# A nanobody against a DUF59 protein

The starting design was a 118-residue nanobody that lay with all three CDR loops against a DUF59 domain-containing protein from Lactobacillales, possibly one domain of a longer chain. Every structure and outcome here is a computed prediction, and none comes from an assay. Numbering is sequential along each chain, with no antibody scheme applied.

Target: MSDSLNELPTEQQIMNERILEQLELVIDPELGIDIVNLGLVYQVEYREQNIAYVLMTLTTPACPLADIIFDEVDKAVKSLEEVDEVELELSFYPPWQPDRMSRYARIALGFSG

Starting nanobody: QVQLVQSGGGLVQAGGSLRLSCAASVRISRSYEFGWYRQAPGKQRELVADIGSYGSIIYADSGKGRFTISRDNAKNTVYLQMNRLKPEDTAVYYCHAENILEKSDGAWGQGTQVTVSS

In silico complex, binder last:
Amino acid sequence: MSDSLNELPTEQQIMNERILEQLELVIDPELGIDIVNLGLVYQVEYREQNIAYVLMTLTTPACPLADIIFDEVDKAVKSLEEVDEVELELSFYPPWQPDRMSRYARIALGFSG
Amino acid sequence: QVQLVQSGGGLVQAGGSLRLSCAASVRISRSYEFGWYRQAPGKQRELVADIGSYGSIIYADSGKGRFTISRDNAKNTVYLQMNRLKPEDTAVYYCHAENILEKSDGAWGQGTQVTVSS
Repeated sequence: MSDSLNELPTEQQIMNERILEQLELVIDPELGIDIVNLGLVYQVEYREQNIAYVLMTLTTPACPLADIIFDEVDKAVKSLEEVDEVELELSFYPPWQPDRMSRYARIALGFSG
Repeated sequence: QVQLVQSGGGLVQAGGSLRLSCAASVRISRSYEFGWYRQAPGKQRELVADIGSYGSIIYADSGKGRFTISRDNAKNTVYLQMNRLKPEDTAVYYCHAENILEKSDGAWGQGTQVTVSS
């Protein structure tokens, strides 16, 4: 496949980027960092029938803020006119570890970079 | 696989400026985080500046106020503008890219020498 940098992105690539942008607005209320920089988002995919698929995790399986975060994910992604439904899948495999965070998030939270 | 090609280093007198460039081989997406690191002889590689897709920028104390990281997604290139250079800034500079959705070791540029003479 050509790595040409002059090719325009596909509609799915554009929509995946827009979904990810909305997820960056979802702030973990305890940590004060968005869920994308926290490394909680594993995959996004715009699908047929205007469905946005979001594969994500939590820092622990017993996260007490899970329902709040899930509601904010649904709200943020549905703000896109092109999205009718959000299919959110929760997975703890692979388990979340602090090294999944962006460099920005690790430094902001005081972890070694 | 992402490949990173660096340019813009060299020899400069103290007080001068250099702009480092780091060009990616493929279209970079919003999920990529970029960083500039440096390694002086006998020292460990250290972070200089970090930039995420969303405008989250971190500067290490050593270059804060003098260095500016930026990205131009249309050109798939990340820059480090270094002003008021000091001899202590002499090092090999490396750019690094990592996809924050698919965490891995990421990709490193080949390195470029920056030498600041007094």

In CDR1, the binder's Arg27 hydrogen-bonded to the backbone of target Glu7, while its Arg30 lay along an acidic helix bearing Glu17, Glu21 and Glu24. The binder's Glu33, Tyr37, Leu47 and Asp50 surrounded target Arg103. CDR2 reached target Glu24, Tyr104 and Ile107, and CDR3 met target Val36, Val41 and the stretch from Arg100 to Ser102. Each mutant was built on, and compared with, the best design so far, called the incumbent.

## Mutant 1

D50N, I58V and L101W together were predicted to weaken binding greatly. The binder's Asp50 had rested against target Arg103, Ile58 against target Tyr104 and Ile107, and Leu101 against target Val41. Lost charge, lost nonpolar surface or an oversized indole could each have mattered, but no reliable complex emerged to distinguish them.

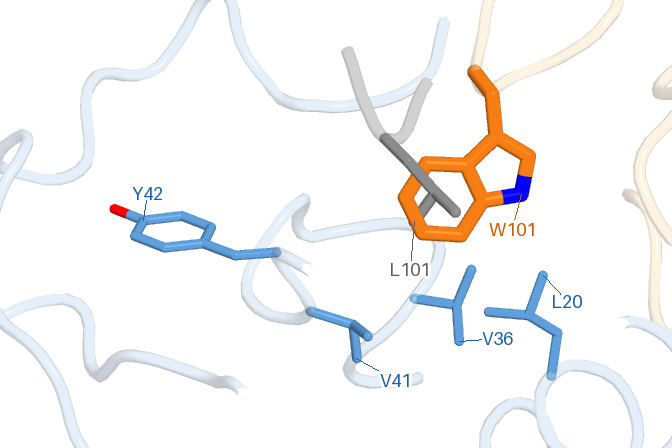
L101W near target Leu20, Val36, Val41 and Tyr42, with the old side chain gray, the new one orange and target residues blue. Throughout, dashed lines are the polar contacts of just the one model drawn; the text counts only contacts that most of the models share.

## Mutant 2

With R27F, S31W, S56H and I100N, predicted binding was sharply reduced, and the nanobody could not be placed with confidence. Phenylalanine lacks the side-chain donors with which Arg27 could bond to target Glu7, and asparagine put a polar group where Ile100 had met target Val36. The two new rings at 31 and 56 may also have contributed.

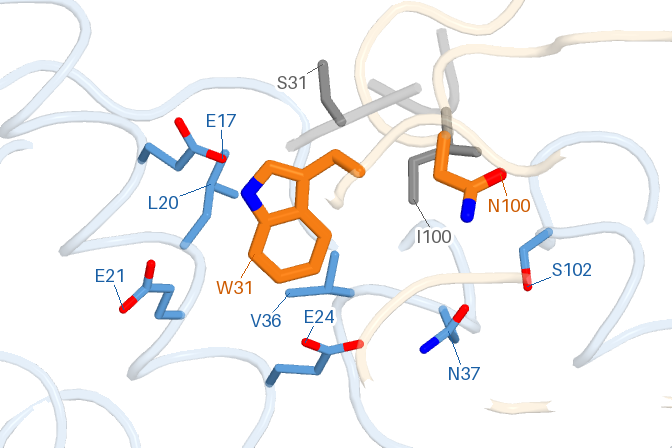
S31W and I100N with target Glu17, Leu20, Glu21, Glu24, Val36, Asn37 and Ser102.

## Mutant 3

S56R alone left predicted binding essentially unchanged. The arginine kept the serine's contact with target Tyr104 and added salt bridges to target Glu24 and Asp34. Such ion pairs may only repay the cost of shedding water and ordering a long side chain. Ser56 was retained.

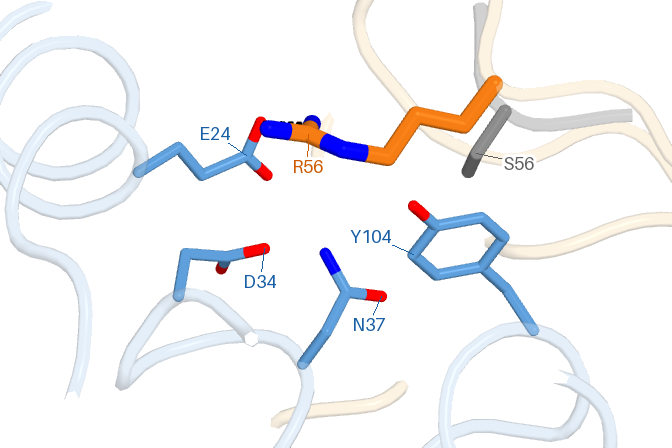
S56R beside target Glu24, Asp34, Asn37 and Tyr104.

## Mutant 4

The combination R27N, R30D, S53G and L101Y was far inferior by the score and gave no dependable model. Arg30 had formed a salt bridge with target Glu24, so an aspartate there would face like charges. Repulsion is plausible, although the binder also gave up Arg27, the Ser53 hydroxyl that bonded to Glu24, and Leu101.

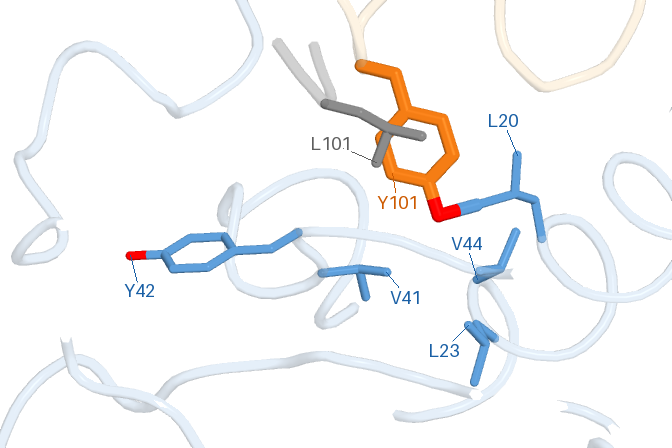
L101Y among target Leu20, Leu23, Val41, Tyr42 and Val44.

## Mutant 5

S29G, S31D, D50A and S56T were expected to hurt badly, and the binding mode became uncertain. Ser29 and Ser31 had only grazed target Glu17 and Leu20. Adding a negative charge near that acidic helix while removing one beside target Arg103 may have spoiled the charge match on both sides.

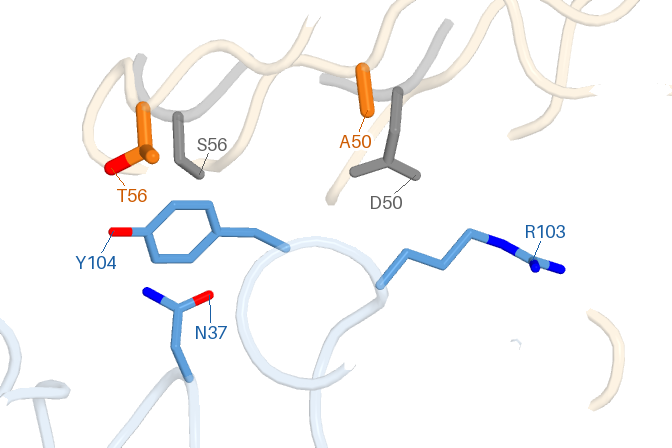
S56T and D50A near target Asn37, Arg103 and Tyr104.

## Mutant 6

Predicted binding fell steeply with S53R, S56T and L101I. The original residues had met target Glu24, Tyr104 and Val41, respectively. Arginine would seem to suit a glutamate, and the other changes were conservative, yet no credible complex formed. The contacts offered no explanation.

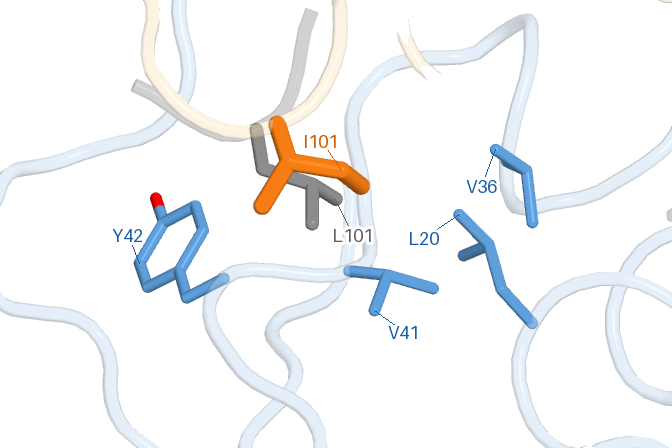
L101I with target Leu20, Val36, Val41 and Tyr42.

## Mutant 7

The mutant carrying S29P, R30S and I100V was plainly inferior by the score. Ser30 still touched target Glu17 but lost the arginine's reach to Glu21 and its salt bridge with Glu24. Pro29 and Val100 made only faint contact. The binder's Arg27 left the target's Glu7 backbone to pair with Glu17, and its Leu47 came away from target Arg103. Poorer coverage of the acidic helix was one likely cost.

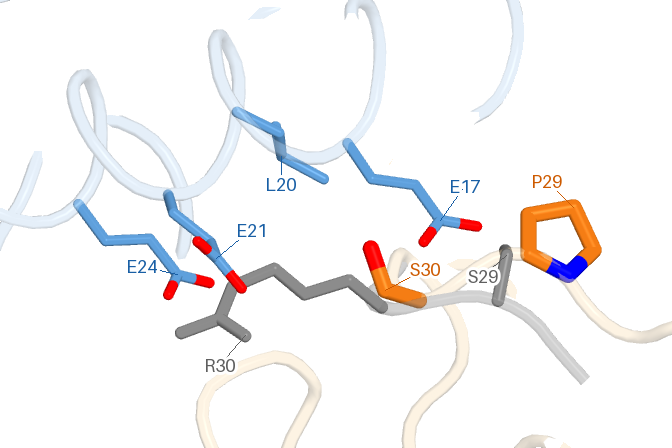
R30S and S29P along target Glu17, Leu20, Glu21 and Glu24.

## Mutant 8

The single change Y54N was predicted to strengthen binding. The tyrosine had leaned on target Glu24, whereas the asparagine only brushed target Glu24, Asp34 and Asn37. No firm new contact explained the gain, but a small amide may suit this polar patch better than an aromatic ring. This mutant became the incumbent.

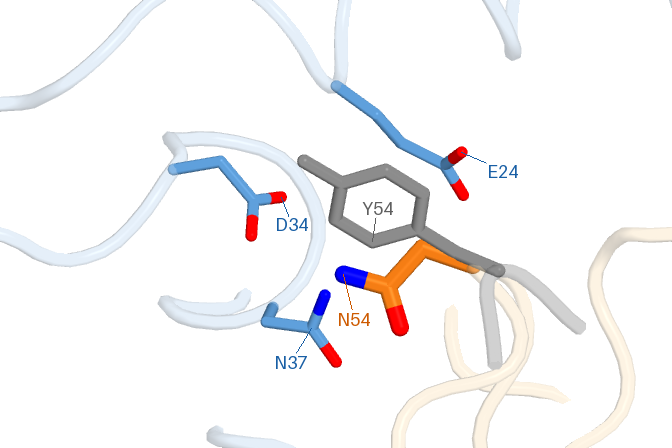
Y54N beside target Glu24, Asp34 and Asn37.

## Mutant 9

V26L, S31W, E33W and L101H greatly reduced predicted binding and left no trustworthy complex. The binder's Glu33 had hydrogen-bonded to the backbone of target Arg103 and Tyr104, a role tryptophan cannot copy. Histidine also made position 101 more polar where leucine had met target Leu20 and Val41. Neither effect was isolated.

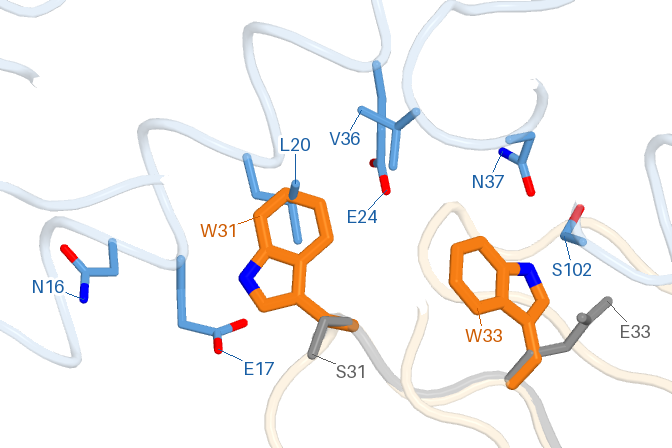
E33W and S31W, laid onto the earlier design's pose, with target Asn16, Glu17, Leu20, Glu24, Val36, Asn37 and Ser102.

## Mutant 10

Together, R27K, S31K and I58D were expected to hurt considerably. Lys27 preserved the hydrogen bonds to target Asp3 and Glu7 but lost contact with Pro9, and Lys31 gained a salt bridge to target Asp3. Asp58 stayed against target Ile107 but left Tyr104, while the binder's Ile100 withdrew from target Ser102. A carboxylate on a nonpolar surface may have cost more than the new ion pair returned.

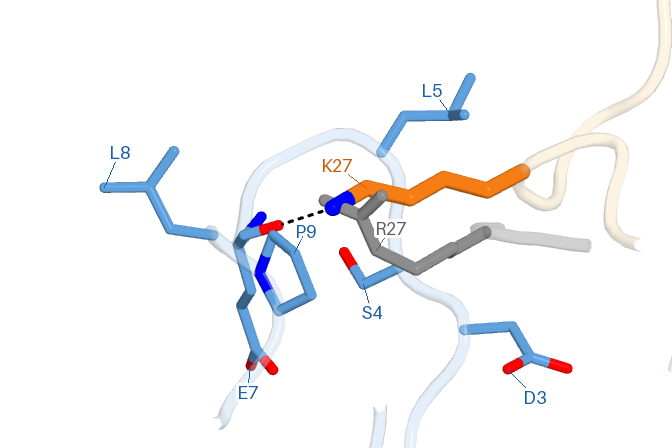
R27K against target Asp3, Ser4, Leu5, Glu7, Leu8 and Pro9.

## Mutant 11

Predicted binding was improved by S29L, G52T, S56L and I58L. Leu29 settled against target Glu17, and Thr52 reached target Asn37 and Tyr104, where glycine had made no steady contact. Leu56 and Leu58 both lay on that tyrosine, with Leu58 also meeting Ile107. The binder's Asn54 now hydrogen-bonded to target Asp34 and Asn37 and pressed against Glu24.

A snugger CDR2 probably outweighed two losses, the contact of Arg30 with target Leu20 and the backbone bond from Leu101 to target Arg100. No single change could be credited, and all four were carried forward.

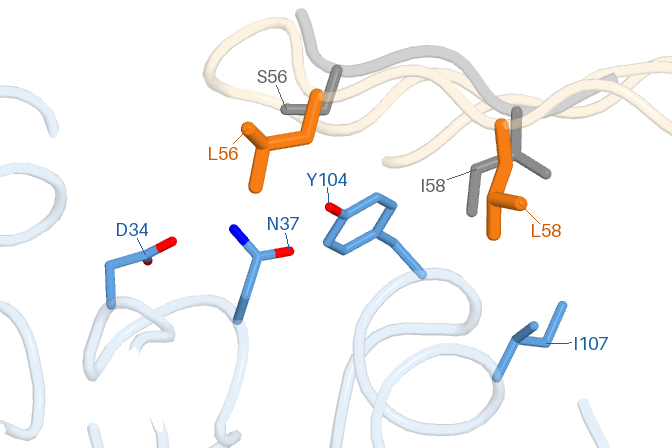
I58L and S56L with target Asp34, Asn37, Tyr104 and Ile107.

## Mutant 12

S53G, I100V and G106N made a design that was superior by the score. Gly53 gave up the hydrogen bond to target Glu24, Val100 kept target Ser102 but lost Val36, and binder position 106 still had no steady partner. The binder's Lys103 gained a bond to the backbone of target Arg100, which only partly explained the result. This became the incumbent, showing that S53G and I100V, both seen in poorer mutants, were acceptable in this setting.

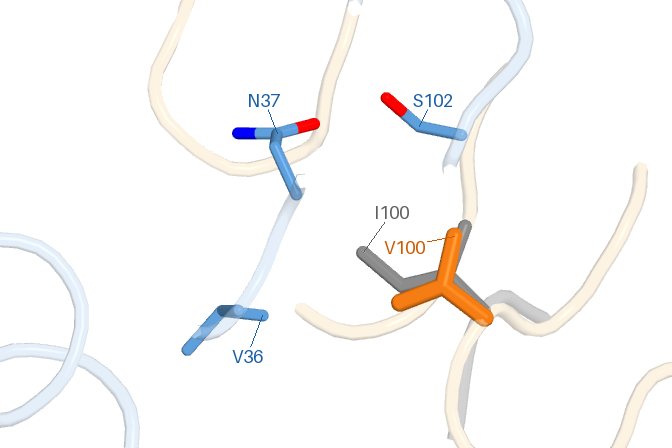
I100V near target Val36, Asn37 and Ser102.

## Mutant 13

L29D, R30H, T52F and N54F were predicted to weaken binding severely. Asp29 scarcely met target Glu17, and His30 bonded to Glu17 but lost the Glu24 salt bridge. Phe52 exchanged target Tyr104 for Val36, while Phe54 shifted onto the acidic helix without the bonds to target Asp34 and Asn37. The rings found surfaces to touch, apparently at the expense of better-matched interactions.

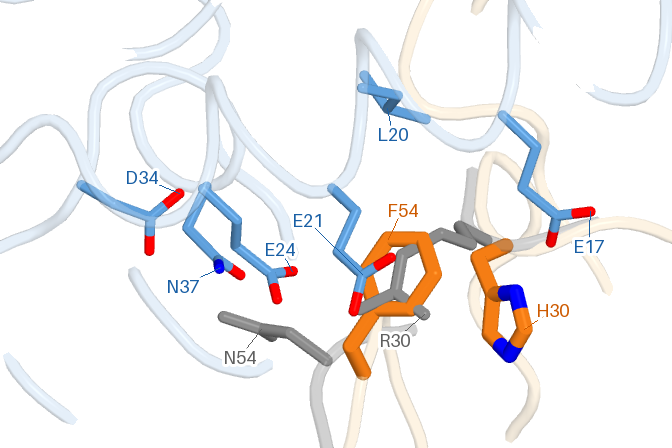
N54F and R30H with target Glu17, Leu20, Glu21, Glu24, Asp34 and Asn37.

## Mutant 14

The set L29N, D50Y and N54H proved far inferior by the score, with no well-defined complex. It replaced the leucine on target Glu17, the aspartate beside target Arg103 and the amide that bonded to target Asp34 and Asn37. Histidine can also hydrogen-bond, but perhaps not with the required geometry.

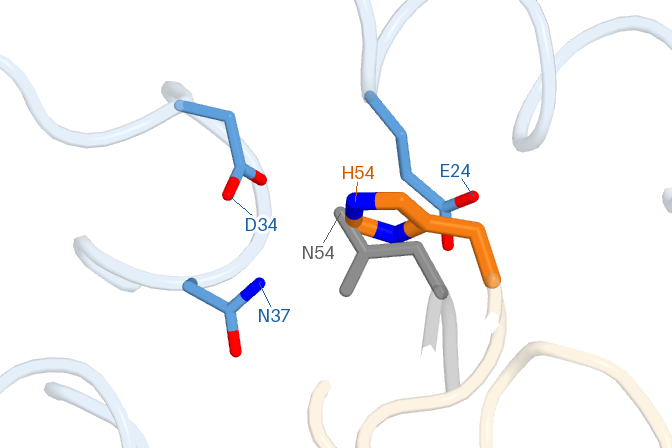
N54H beside target Glu24, Asp34 and Asn37.

## Mutant 15

R30H, D50W and L56F were expected to hurt greatly. His30 traded the salt bridge for hydrogen bonds to target Glu21 and Glu24, and both Trp50 and Phe56 touched target Tyr104. The binder's Glu98 gained salt bridges to target Arg103 and Arg106, but its Tyr37 and Leu47 no longer pressed against Arg103, and its Thr52 left target Asn37. The indole may have pried open the pocket around Arg103.

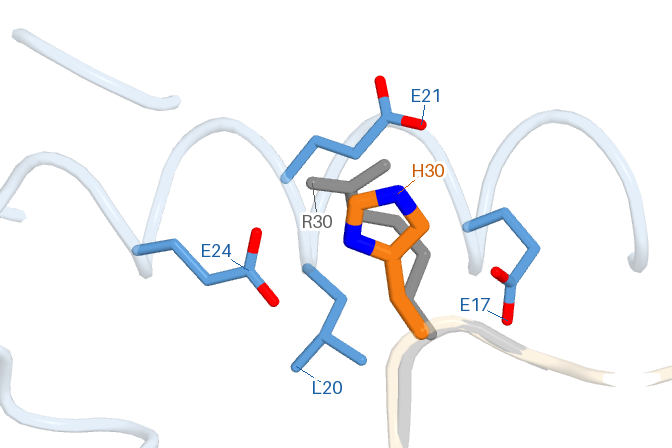
R30H along target Glu17, Leu20, Glu21 and Glu24.

## Mutant 16

Under L29H, T52M, I57V and L101D, predicted binding was heavily reduced and the docking became unreliable. Aspartate put a charge where Leu101 had met target Leu20 and Val41, a likely liability. Methionine may also have crowded the space Thr52 filled between target Asn37 and Tyr104, which Ile57 had only skimmed.

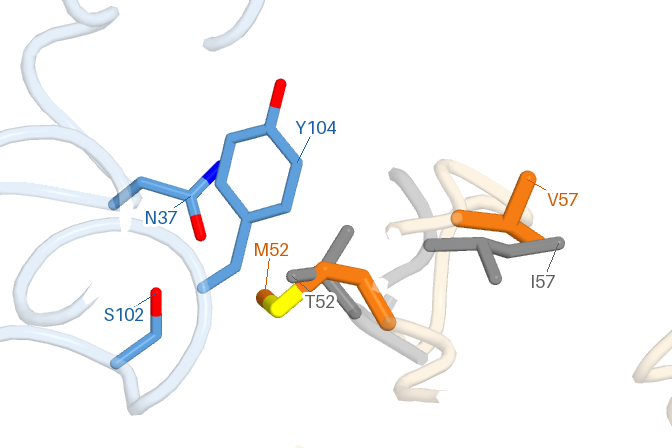
T52M and I57V near target Asn37, Ser102 and Tyr104.

## Mutant 17

V26L by itself made no appreciable difference to predicted binding. The leucine touched target Asp3 more firmly than valine had, and the binder's Arg27 gained contact with target Leu5. Extra contact with this probably flexible tail seemed to be worth little, and Val26 stayed.

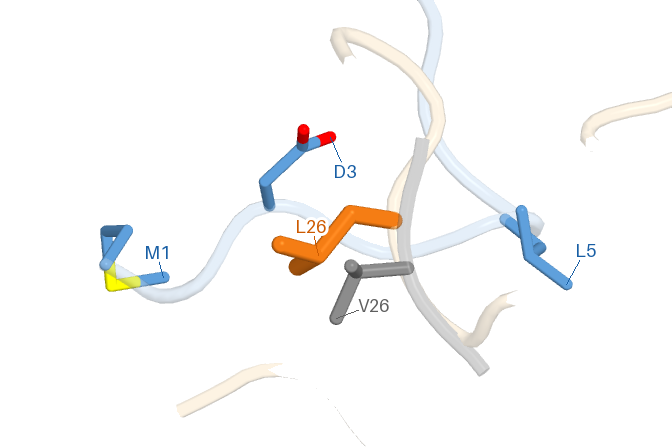
V26L beside target Met1, Asp3 and Leu5.

## Mutant 18

R30Y, L56F and K103D were predicted to weaken binding distinctly. Tyr30 covered the target's three helical glutamates and bonded to Glu21 but could not form a salt bridge, while Phe56 remained on target Tyr104. The binder's Lys103 had bonded to the backbone of target Asp99, Arg100 and Met101, whereas aspartate made no lasting contact. Arg27 and Val100 also lost their holds on target Glu7 and Ser102. Relieving the charge conflict with target Arg106 evidently did not offset these losses.

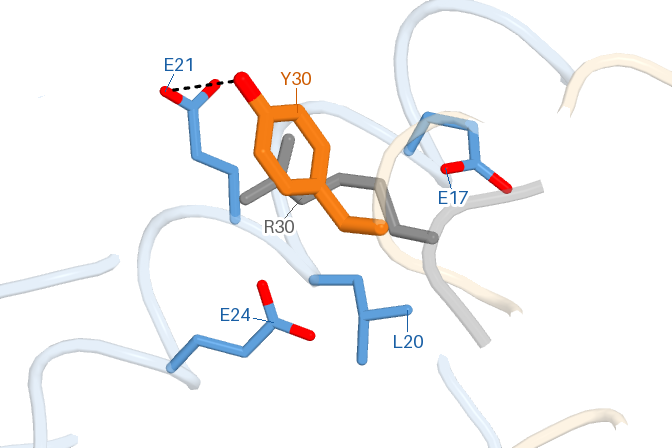
R30Y along target Glu17, Leu20, Glu21 and Glu24.

## The best design and what the target favors

Mutant 12 was the best design, far superior to the start by the score and with a confidently modelled interface. It carried S29L, G52T, S53G, Y54N, S56L, I58L, I100V and G106N.

Final nanobody: QVQLVQSGGGLVQAGGSLRLSCAASVRILRSYEFGWYRQAPGKQRELVADITGNGLILYADSGKGRFTISRDNAKNTVYLQMNRLKPEDTAVYYCHAENVLEKSDNAWGQGTQVTVSS

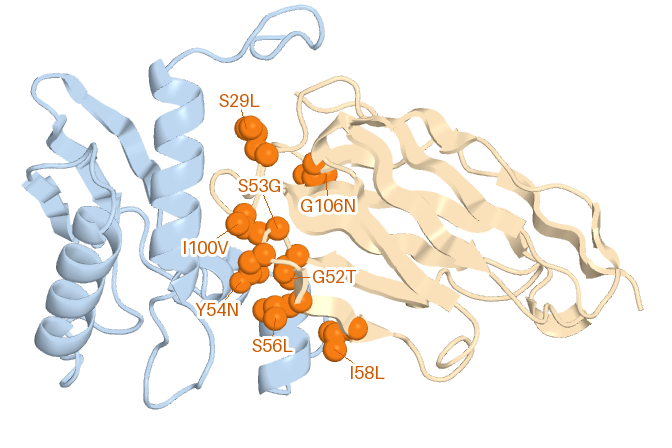
The whole final complex, with the target pale blue, the binder pale orange and side chains that differ from the start as orange spheres.

The predictions favored a binder with Arg30 along the target's acidic helix, Glu33, Tyr37, Leu47 and Asp50 around target Arg103, and Leu101 against target Leu20 and Val41. Every mutant that altered binder position 30, 50 or 101 fared worse, although always with other changes present. The binder's Arg27 and Lys103 supplied hydrogen bonds to the target's backbone.

In CDR2, the predictions favored a small amide at 54 for target Asp34 and Asn37, the only gain traced to a single change. They also favored, as a group, threonine at 52 and leucines at 56 and 58 around target Tyr104 and Ile107, together with Leu29 on target Glu17.

The modelled results argued against aromatic rings at binder positions 50 and 54 and, less directly, against replacing Ser31, placing acids near the acidic helix or putting charge at 58 or 101. Extra salt bridges and contacts with the target's tail brought no predicted gain on their own.